# Fitting a nanobody to the loops of an arylesterase

The surface this nanobody covers, on an arylesterase from Gemmatimonadota, is a short helical stretch surrounded by loops. It mixes exposed hydrophobic side chains with polar groups and open backbone.

Target sequence: MRQMLKGMSLLVAVSACGQAAQTDSRAAGETRASTDAAAPAPGSDRTILFIGTSLTAGLGLEPEQSYPALIQERINSAELSYRVVNAGVSGETSAGALGRLAWLLRQPMDIVVIETGANDGLRALSVNTMRANIDSIITRVKKAHPAARIVLVGMEAPTNLGVRYTGRFREVYPDLAEEHDVTLVPFLLDGVAAQPALNQGDGVHPNEAGARILADNVWKVLRPLLR

Starting nanobody: QVQLQESGGGLVQAGGSLRLSCTYSGQISSIFIMGWFRQAPGKERETVATIENYDGSTQYADAVKGRFTISRDNAKDTVYLEMNSLKPEDTAVYYCASSGFDRDLGLIINWGQGTQVTVSS

In silico complex, binder last:
Amino acid sequence: MRQMLKGMSLLVAVSACGQAAQTDSRAAGETRASTDAAAPAPGSDRTILFIGTSLTAGLGLEPEQSYPALIQERINSAELSYRVVNAGVSGETSAGALGRLAWLLRQPMDIVVIETGANDGLRALSVNTMRANIDSIITRVKKAHPAARIVLVGMEAPTNLGVRYTGRFREVYPDLAEEHDVTLVPFLLDGVAAQPALNQGDGVHPNEAGARILADNVWKVLRPLLR
Amino acid sequence: QVQLQESGGGLVQAGGSLRLSCTYSGQISSIFIMGWFRQAPGKERETVATIENYDGSTQYADAVKGRFTISRDNAKDTVYLEMNSLKPEDTAVYYCASSGFDRDLGLIINWGQGTQVTVSS
């Protein structure tokens, strides 16, 4: 696996303008050739950065089967000039996402999709702490990239943690989206959660068919933001 | 469902060590995170350590980093918590837990019964 920054290479449009030259390379890496089925059109210079967990990383799937890769295919089919960057990390909590954010902010981002908190719920971590971490992520993205559009992706906690925990958990996402005036995907796993035919053997991580539905759930919110 | 059985709790002097064990059975293939939690009197339950079943990666609460180690033995369906350099503030009921998919209940966390750890000064 390449550096944290799998790809890049062509940090075109990086207004950091030779300020912080990235050491990544292109020629490599990466990446799987299969991701090339979703390769951006020539001259695509806008970036959609997906920060997320195993759901964004596509755990158990080939890279081209992940929902961010499926979104790249839709972008290409619509003849839009955006490049998807998948920065999913399996198992990552909101604290983990916040902890690596400074590094992620060094690259261009015209749209940032933030998918975090699921692993906080799986570990029964404090909802208040999760909320504070996601609030900080949004605030720092706005400060570093004031022109970027932000999409916050909603999640739900395990059902047996009690109605107070699960209700507070669910409310974090619409509350922060309203507070920061950012776009909300209400629930990433809508139409997929708890459906064995759409999940891998663990019952939770989407299979290829489920990943297409995740892509649909995000696309219907994301598409109006693209030019 | 997943069944969890803890052992290894007890009384230990400050600076001492304990090893907690938790065996798990039932819908094991649906488990994706195992963990240890603790609850001291009058406090909320807090996460101590977790381990991912898929790749074995671990996470620890700040208060226990460098002193506690979570590990898993897949051959025995057992998760462990090695507790070294114990302090009186580590005194709590320790719970084993698993996060996974239950056929009837969906995504849930299963909890063990808890085992008391008491660290005397």

Residues are numbered sequentially along each chain, not by an antibody scheme. All structures and binding effects here come from computation, not experiment. Every trial edits the nanobody's working design, the best so far, and is compared with it.

## The helical stretch and the loops beside it

Trial 1 makes the CDR2 edit Thr50→Glu, and the design ranks lower. Thr50 lies against the target's Arg123 and hydrogen-bonds to it, whereas the variant cannot be placed reliably. Glutamate looks like a natural partner for arginine, but the binder's Glu52 already forms that salt bridge, and a second, longer acid may crowd the site.

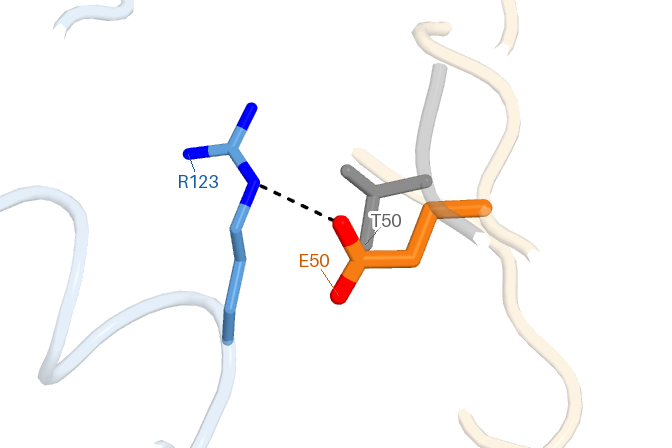
Thr50→Glu beside Arg123, with the old side chain gray, the new one orange and target residues blue. The close-ups each come from a single predicted structure, whose polar contacts are dashed; the text counts only contacts that most of the models share.

Trial 2 combines Phe32→Leu in CDR1 with Phe101→Tyr and Ile109→Leu in CDR3, and is predicted to bind more tightly. Leu32 keeps the target's Leu122 and Val204 and also reaches Asp202. Tyr101 covers Ala194, Gly203 and Val204, as phenylalanine did. Leu109 retains Leu161 and a backbone hydrogen bond to Asn160, but gives up Leu122, Ala124 and Pro158. The gain belongs to the set, and all three edits enter the working design.

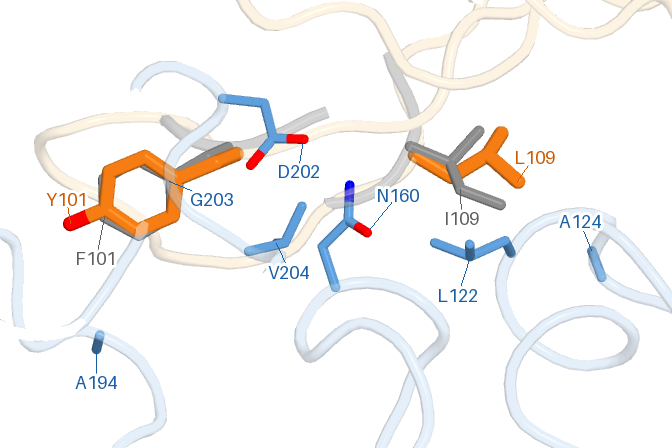
Ile109→Leu and Phe101→Tyr, with the target's Leu122, Ala124, Asn160, Ala194, Gly203 and Val204.

In trial 3, Ile33→Val in CDR1 joins Ile108→Thr and Leu109→Gly in CDR3, and the result ranks far lower. The old side chains meet the target at Leu122 and Arg123, at Asn160, and at Leu161, respectively. No dependable binding mode emerges for the variant. Each edit removes hydrophobic bulk, so the combined loss of packing is a plausible cause.

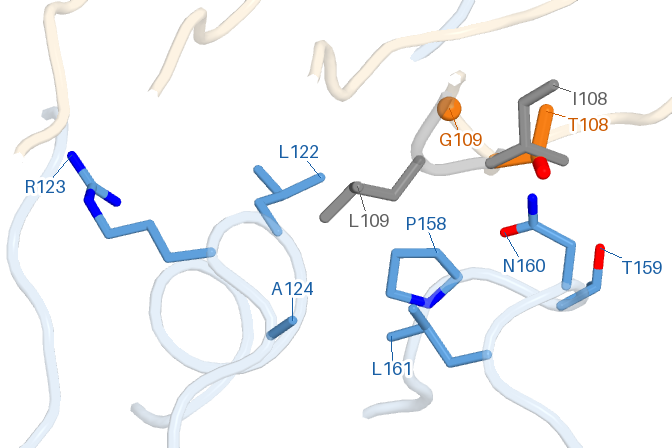
Ile108→Thr and Leu109→Gly near the target's Pro158, Asn160 and Leu161, with the variant overlaid on the earlier pose.

Trial 4 tries Ile33→Tyr, Tyr101→Arg and, also in CDR3, Leu107→Gly. Predicted binding is much weaker, and the variant's position is uncertain. Leu107 normally rests on the target's Leu122 and Pro158 while its backbone hydrogen-bonds to Thr159. Glycine removes that side chain and may loosen the loop, though the larger residue at 33 or the charge at 101 could also contribute.

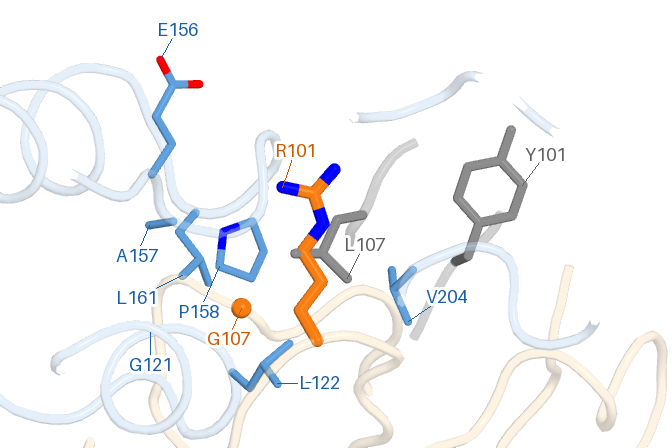
Tyr101→Arg and Leu107→Gly near the target's Leu122, Pro158 and Val204, with the variant overlaid on the earlier pose.

Trial 5 reverses one earlier edit, Leu109→Ile, and ranks far higher. Isoleucine regains the target's Ala124 and Pro158 while keeping Leu161 and the backbone bond to Asn160. The two side chains are isomers, so shape is the likely explanation: branching next to the backbone seems to fill this spot better. Trial 2 apparently improved despite its leucine here. Ile109 is carried forward.

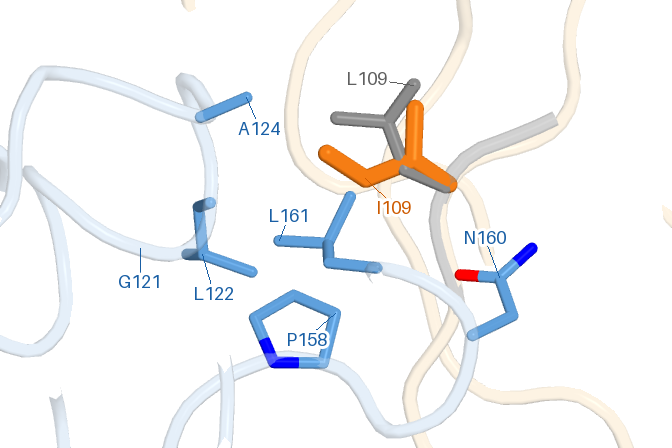
Leu109→Ile among the target's Ala124, Pro158, Asn160 and Leu161, with the old binder overlaid on the new pose.

## The Gly203 loop and the Ser90 side

Trial 6 brings Asn53→Val and Tyr54→Met in CDR2 together with Tyr101→Arg, and is predicted to bind more weakly. Position 53 has no lasting target contact either way. Tyr54 touches the target's Met4, Leu59 and Ser90 and hydrogen-bonds to the Ser90 backbone, while methionine keeps only Leu59. Arg101 gains a hydrogen bond to the Gly203 backbone but loses Val204. The new bond does not appear to repay these losses.

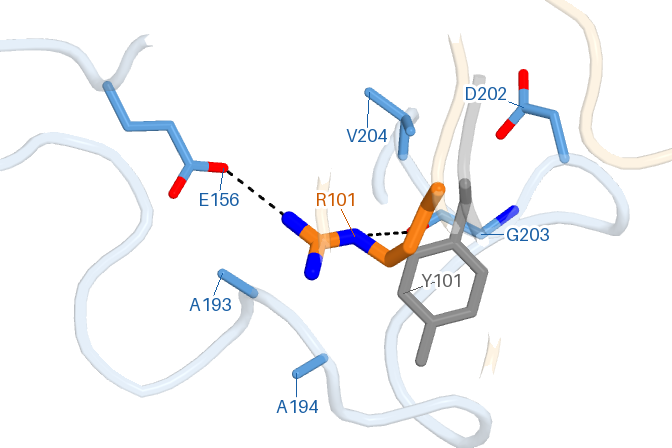
Tyr101→Arg beside the target's Ala194, Asp202, Gly203 and Val204.

With Ile33→Leu, Asn53→Ser and Tyr101→Phe, trial 7 ranks higher. Leu33 meets the same target residues as isoleucine, Leu122 and Arg123. Ser53 stays clear of the target, and Phe101 keeps Ala194, Gly203 and Val204. These unchanged contacts do not explain the gain or point to any one edit. All three join the working design.

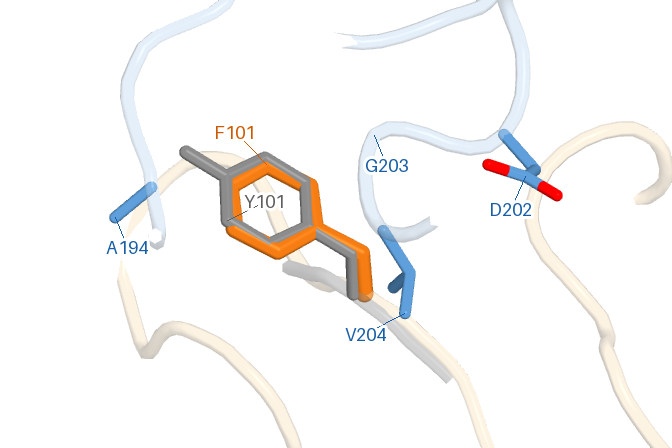
Tyr101→Phe beside the target's Ala194, Gly203 and Val204.

Trial 8 makes Ser30→Gly in CDR1, Leu33→Phe and Phe101→Trp, and predicted binding weakens sharply. Gly30 drops a faint contact with the target's Asp202, Phe33 adds Asn119, and Trp101 loses Val204. Unedited binder residues suffer too: Glu52 loses its salt bridge to Arg123, Tyr54 its bond to the Ser90 backbone, and Leu105 its backbone bond to Thr159. The larger rings may be pushing the whole nanobody out of register.

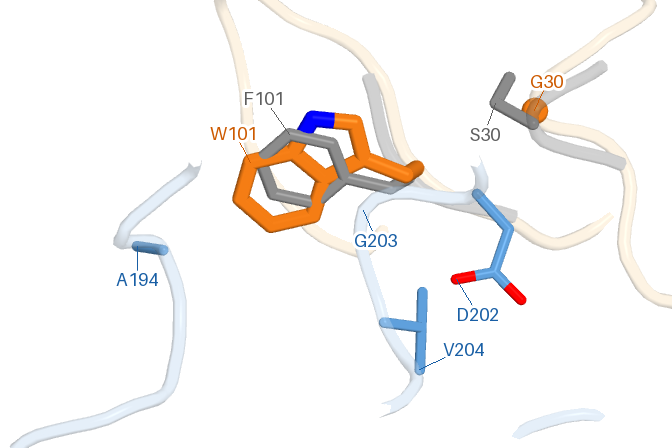
Phe101→Trp and Ser30→Gly, with the target's Ala194, Asp202, Gly203 and Val204.

Trial 9 pairs the CDR1 edits Ser29→Lys and Ser30→Asn with Leu107→Ile, and ranks about the same. Positions 29 and 30 only graze the target around Gly201 and Asp202, before and after, and the lysine forms no salt bridge. Ile107 trades Leu122 for Val204 while keeping Pro158 and the backbone bonds to Thr159, which may be an even exchange. The working design stays as it is.

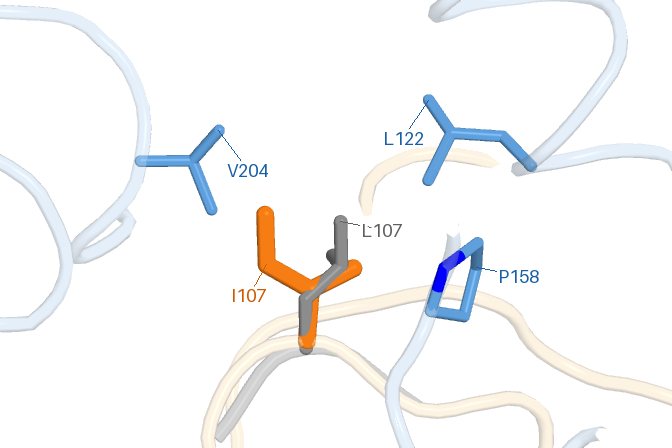
Leu107→Ile among the target's Leu122, Pro158 and Val204.

Phe101→Asn, alone in trial 10, leaves predicted binding essentially unchanged. Asparagine lets go of the target's Ala194 but still lies against Gly203 and Val204. This suggests that neither an aromatic ring nor the Ala194 contact is essential. With no gain from the edit, Phe101 remains.

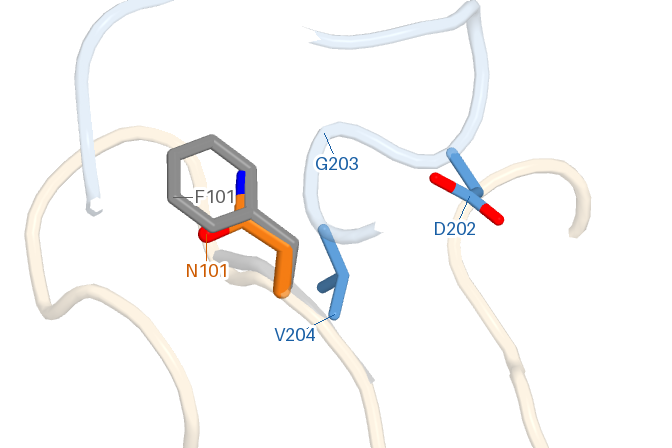
Phe101→Asn beside the target's Asp202, Gly203 and Val204, with the old binder overlaid on the new pose.

Trial 11 introduces Tyr54→Asn with Leu105→His and Ile108→Met in CDR3, and ranks lower. His105 keeps the backbone bond to the target's Thr159, and Met108 still meets Asn160. The visible change is at 54. Tyrosine lies against Leu59 and Ser90 and bonds to the backbone of Ser90 and Gly91, whereas the shorter asparagine only brushes Leu59. That echoes trial 6, although neither trial changes Tyr54 alone.

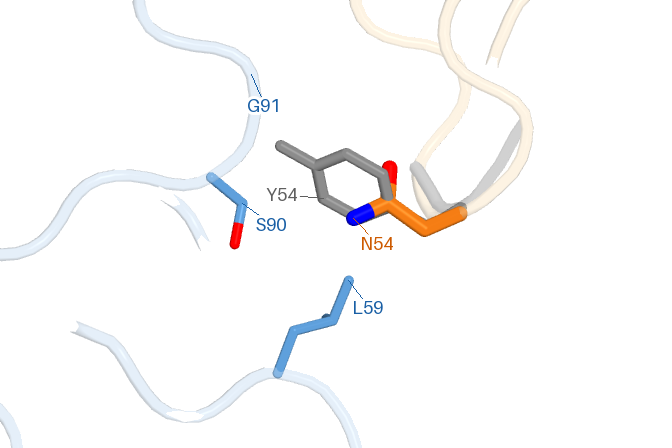
Tyr54→Asn beside the target's Leu59, Ser90 and Gly91.

Trial 12 takes Ser30→Asn by itself, and the ranking holds level. Serine skims the target's Asp202, and asparagine skims Gly201 as well. Such glancing contacts at the rim probably contribute little, and the edit is not kept.

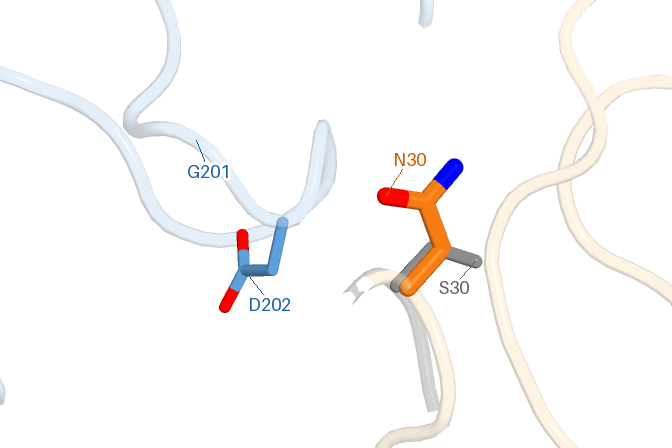
Ser30→Asn near the target's Gly201 and Asp202.

## Around Leu122 and Arg123

Trial 13 applies Leu32→Phe, Leu33→Ile and the CDR3 edit Ser99→Ala. It is predicted to bind far more weakly, with no trustworthy placement. All three old residues touch the target's Leu122, and Ser99 also hydrogen-bonds to its backbone. Phe32 and Ile33 both sat at the interface in the starting design, so suspicion falls on the lost serine hydroxyl, though that edit is never tested alone.

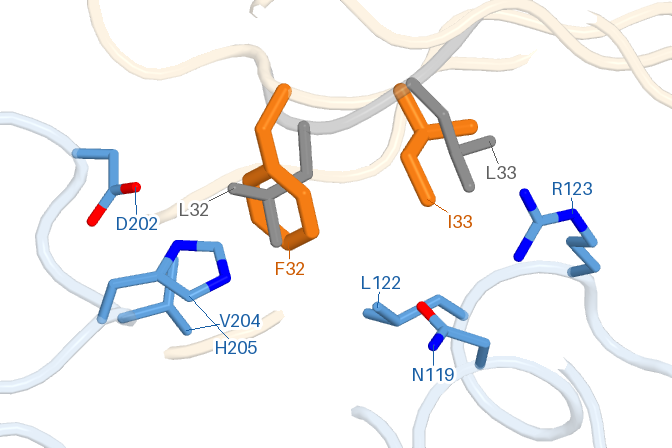
Leu32→Phe and Leu33→Ile, with the target's Leu122, Arg123, Asp202 and Val204.

Glu52→Tyr, Phe101→Leu and Ile108→Trp make up trial 14, which ranks much lower. The variant's pose is too uncertain to read contacts from. Tyrosine cannot replace the Glu52 salt bridge to the target's Arg123, and tryptophan adds considerable bulk where Ile108 meets Asn160. Either seems a likelier cause than losing the ring against Gly203 and Val204, given that position 101 tolerates asparagine.

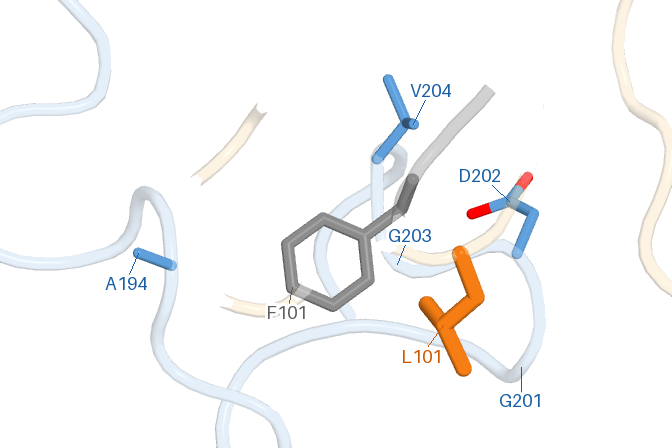
Phe101→Leu beside the target's Ala194, Gly203 and Val204.

Trial 15 combines Leu33→Tyr, Glu52→His and Phe101→Asn, and predicted binding falls steeply. Tyr33 keeps the target's Leu122 and Arg123 and adds hydrogen bonds to Asn119 and the Gly91 backbone. His52, however, loses the salt bridge and merely grazes Gly91. Asn101 again holds Gly203 and Val204 and was neutral alone, so the cost probably lies in the missing charge pair, the bulk at 33, or both. Extra hydrogen bonds do not guarantee a better interface.

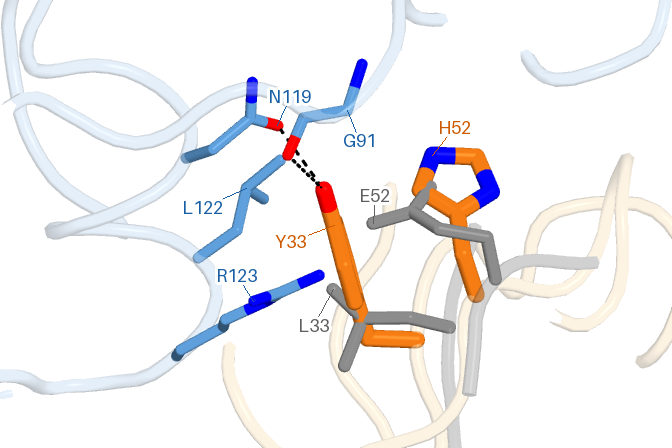
Leu33→Tyr and Glu52→His, with the target's Gly91, Asn119, Leu122 and Arg123.

Trial 16 makes Tyr54→Met, Leu107→Phe and Ile108→Leu, and ranks far lower, with no settled position on the target. Methionine cannot supply the hydroxyl that Tyr54 offers the target's Ser90 and Gly91. A ring at 107 may overfill the space by Leu122 and Pro158, and Leu108 changes the branching next to Asn160. Their separate effects cannot be untangled.

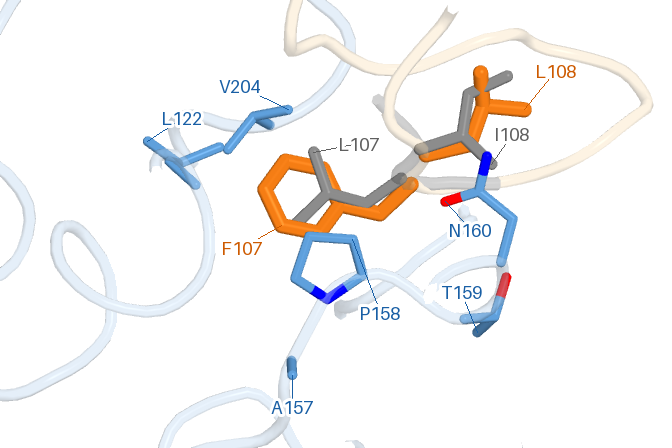
Leu107→Phe and Ile108→Leu, with the target's Leu122, Pro158, Thr159 and Asn160.

## What this target wants

The best design overall comes from trial 7. It differs from the start by Phe32→Leu, Ile33→Leu and Asn53→Ser, ranks far higher, and has a confidently modelled interface.

Final nanobody: QVQLQESGGGLVQAGGSLRLSCTYSGQISSILLMGWFRQAPGKERETVATIESYDGSTQYADAVKGRFTISRDNAKDTVYLEMNSLKPEDTAVYYCASSGFDRDLGLIINWGQGTQVTVSS

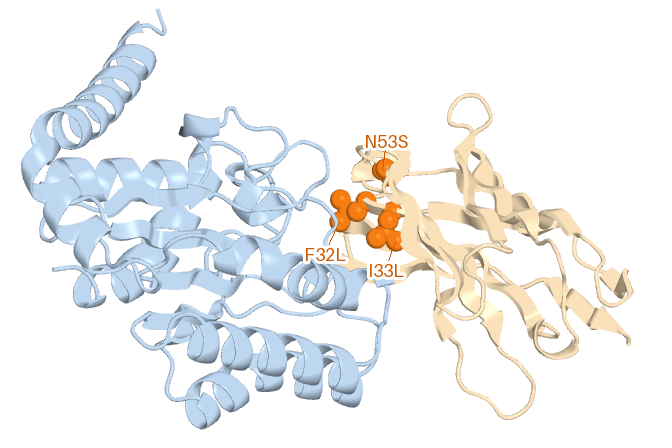
The final complex, with the target pale blue, the binder pale orange and side chains that differ from the start as orange spheres.

The predictions favor medium-sized aliphatic side chains around the target's Leu122 and Pro158: leucine at binder positions 32 and 33, and leucine or perhaps isoleucine at 107. The clearest single preference is isoleucine over leucine at 109, against Ala124, Pro158 and Leu161.

They also favor keeping the polar anchors. The binder's Thr50 and Glu52 hold Arg123, Ser99 bonds to the Leu122 backbone, and Tyr54 reaches the backbone of Ser90 and Gly91. The CDR3 main chain bonds to Thr159 and Asn160. Framework residues Phe37 and Thr47, never edited here, lie along the target from Arg123 to Leu125.

There is more freedom at binder position 30, which takes serine or asparagine, and at 101, where phenylalanine and asparagine rank alike. The predictions argue against glutamate at 50 and, less directly because those edits came in groups, against aromatic rings at 33, glycine at 107 or 109, and giving up the Glu52 salt bridge.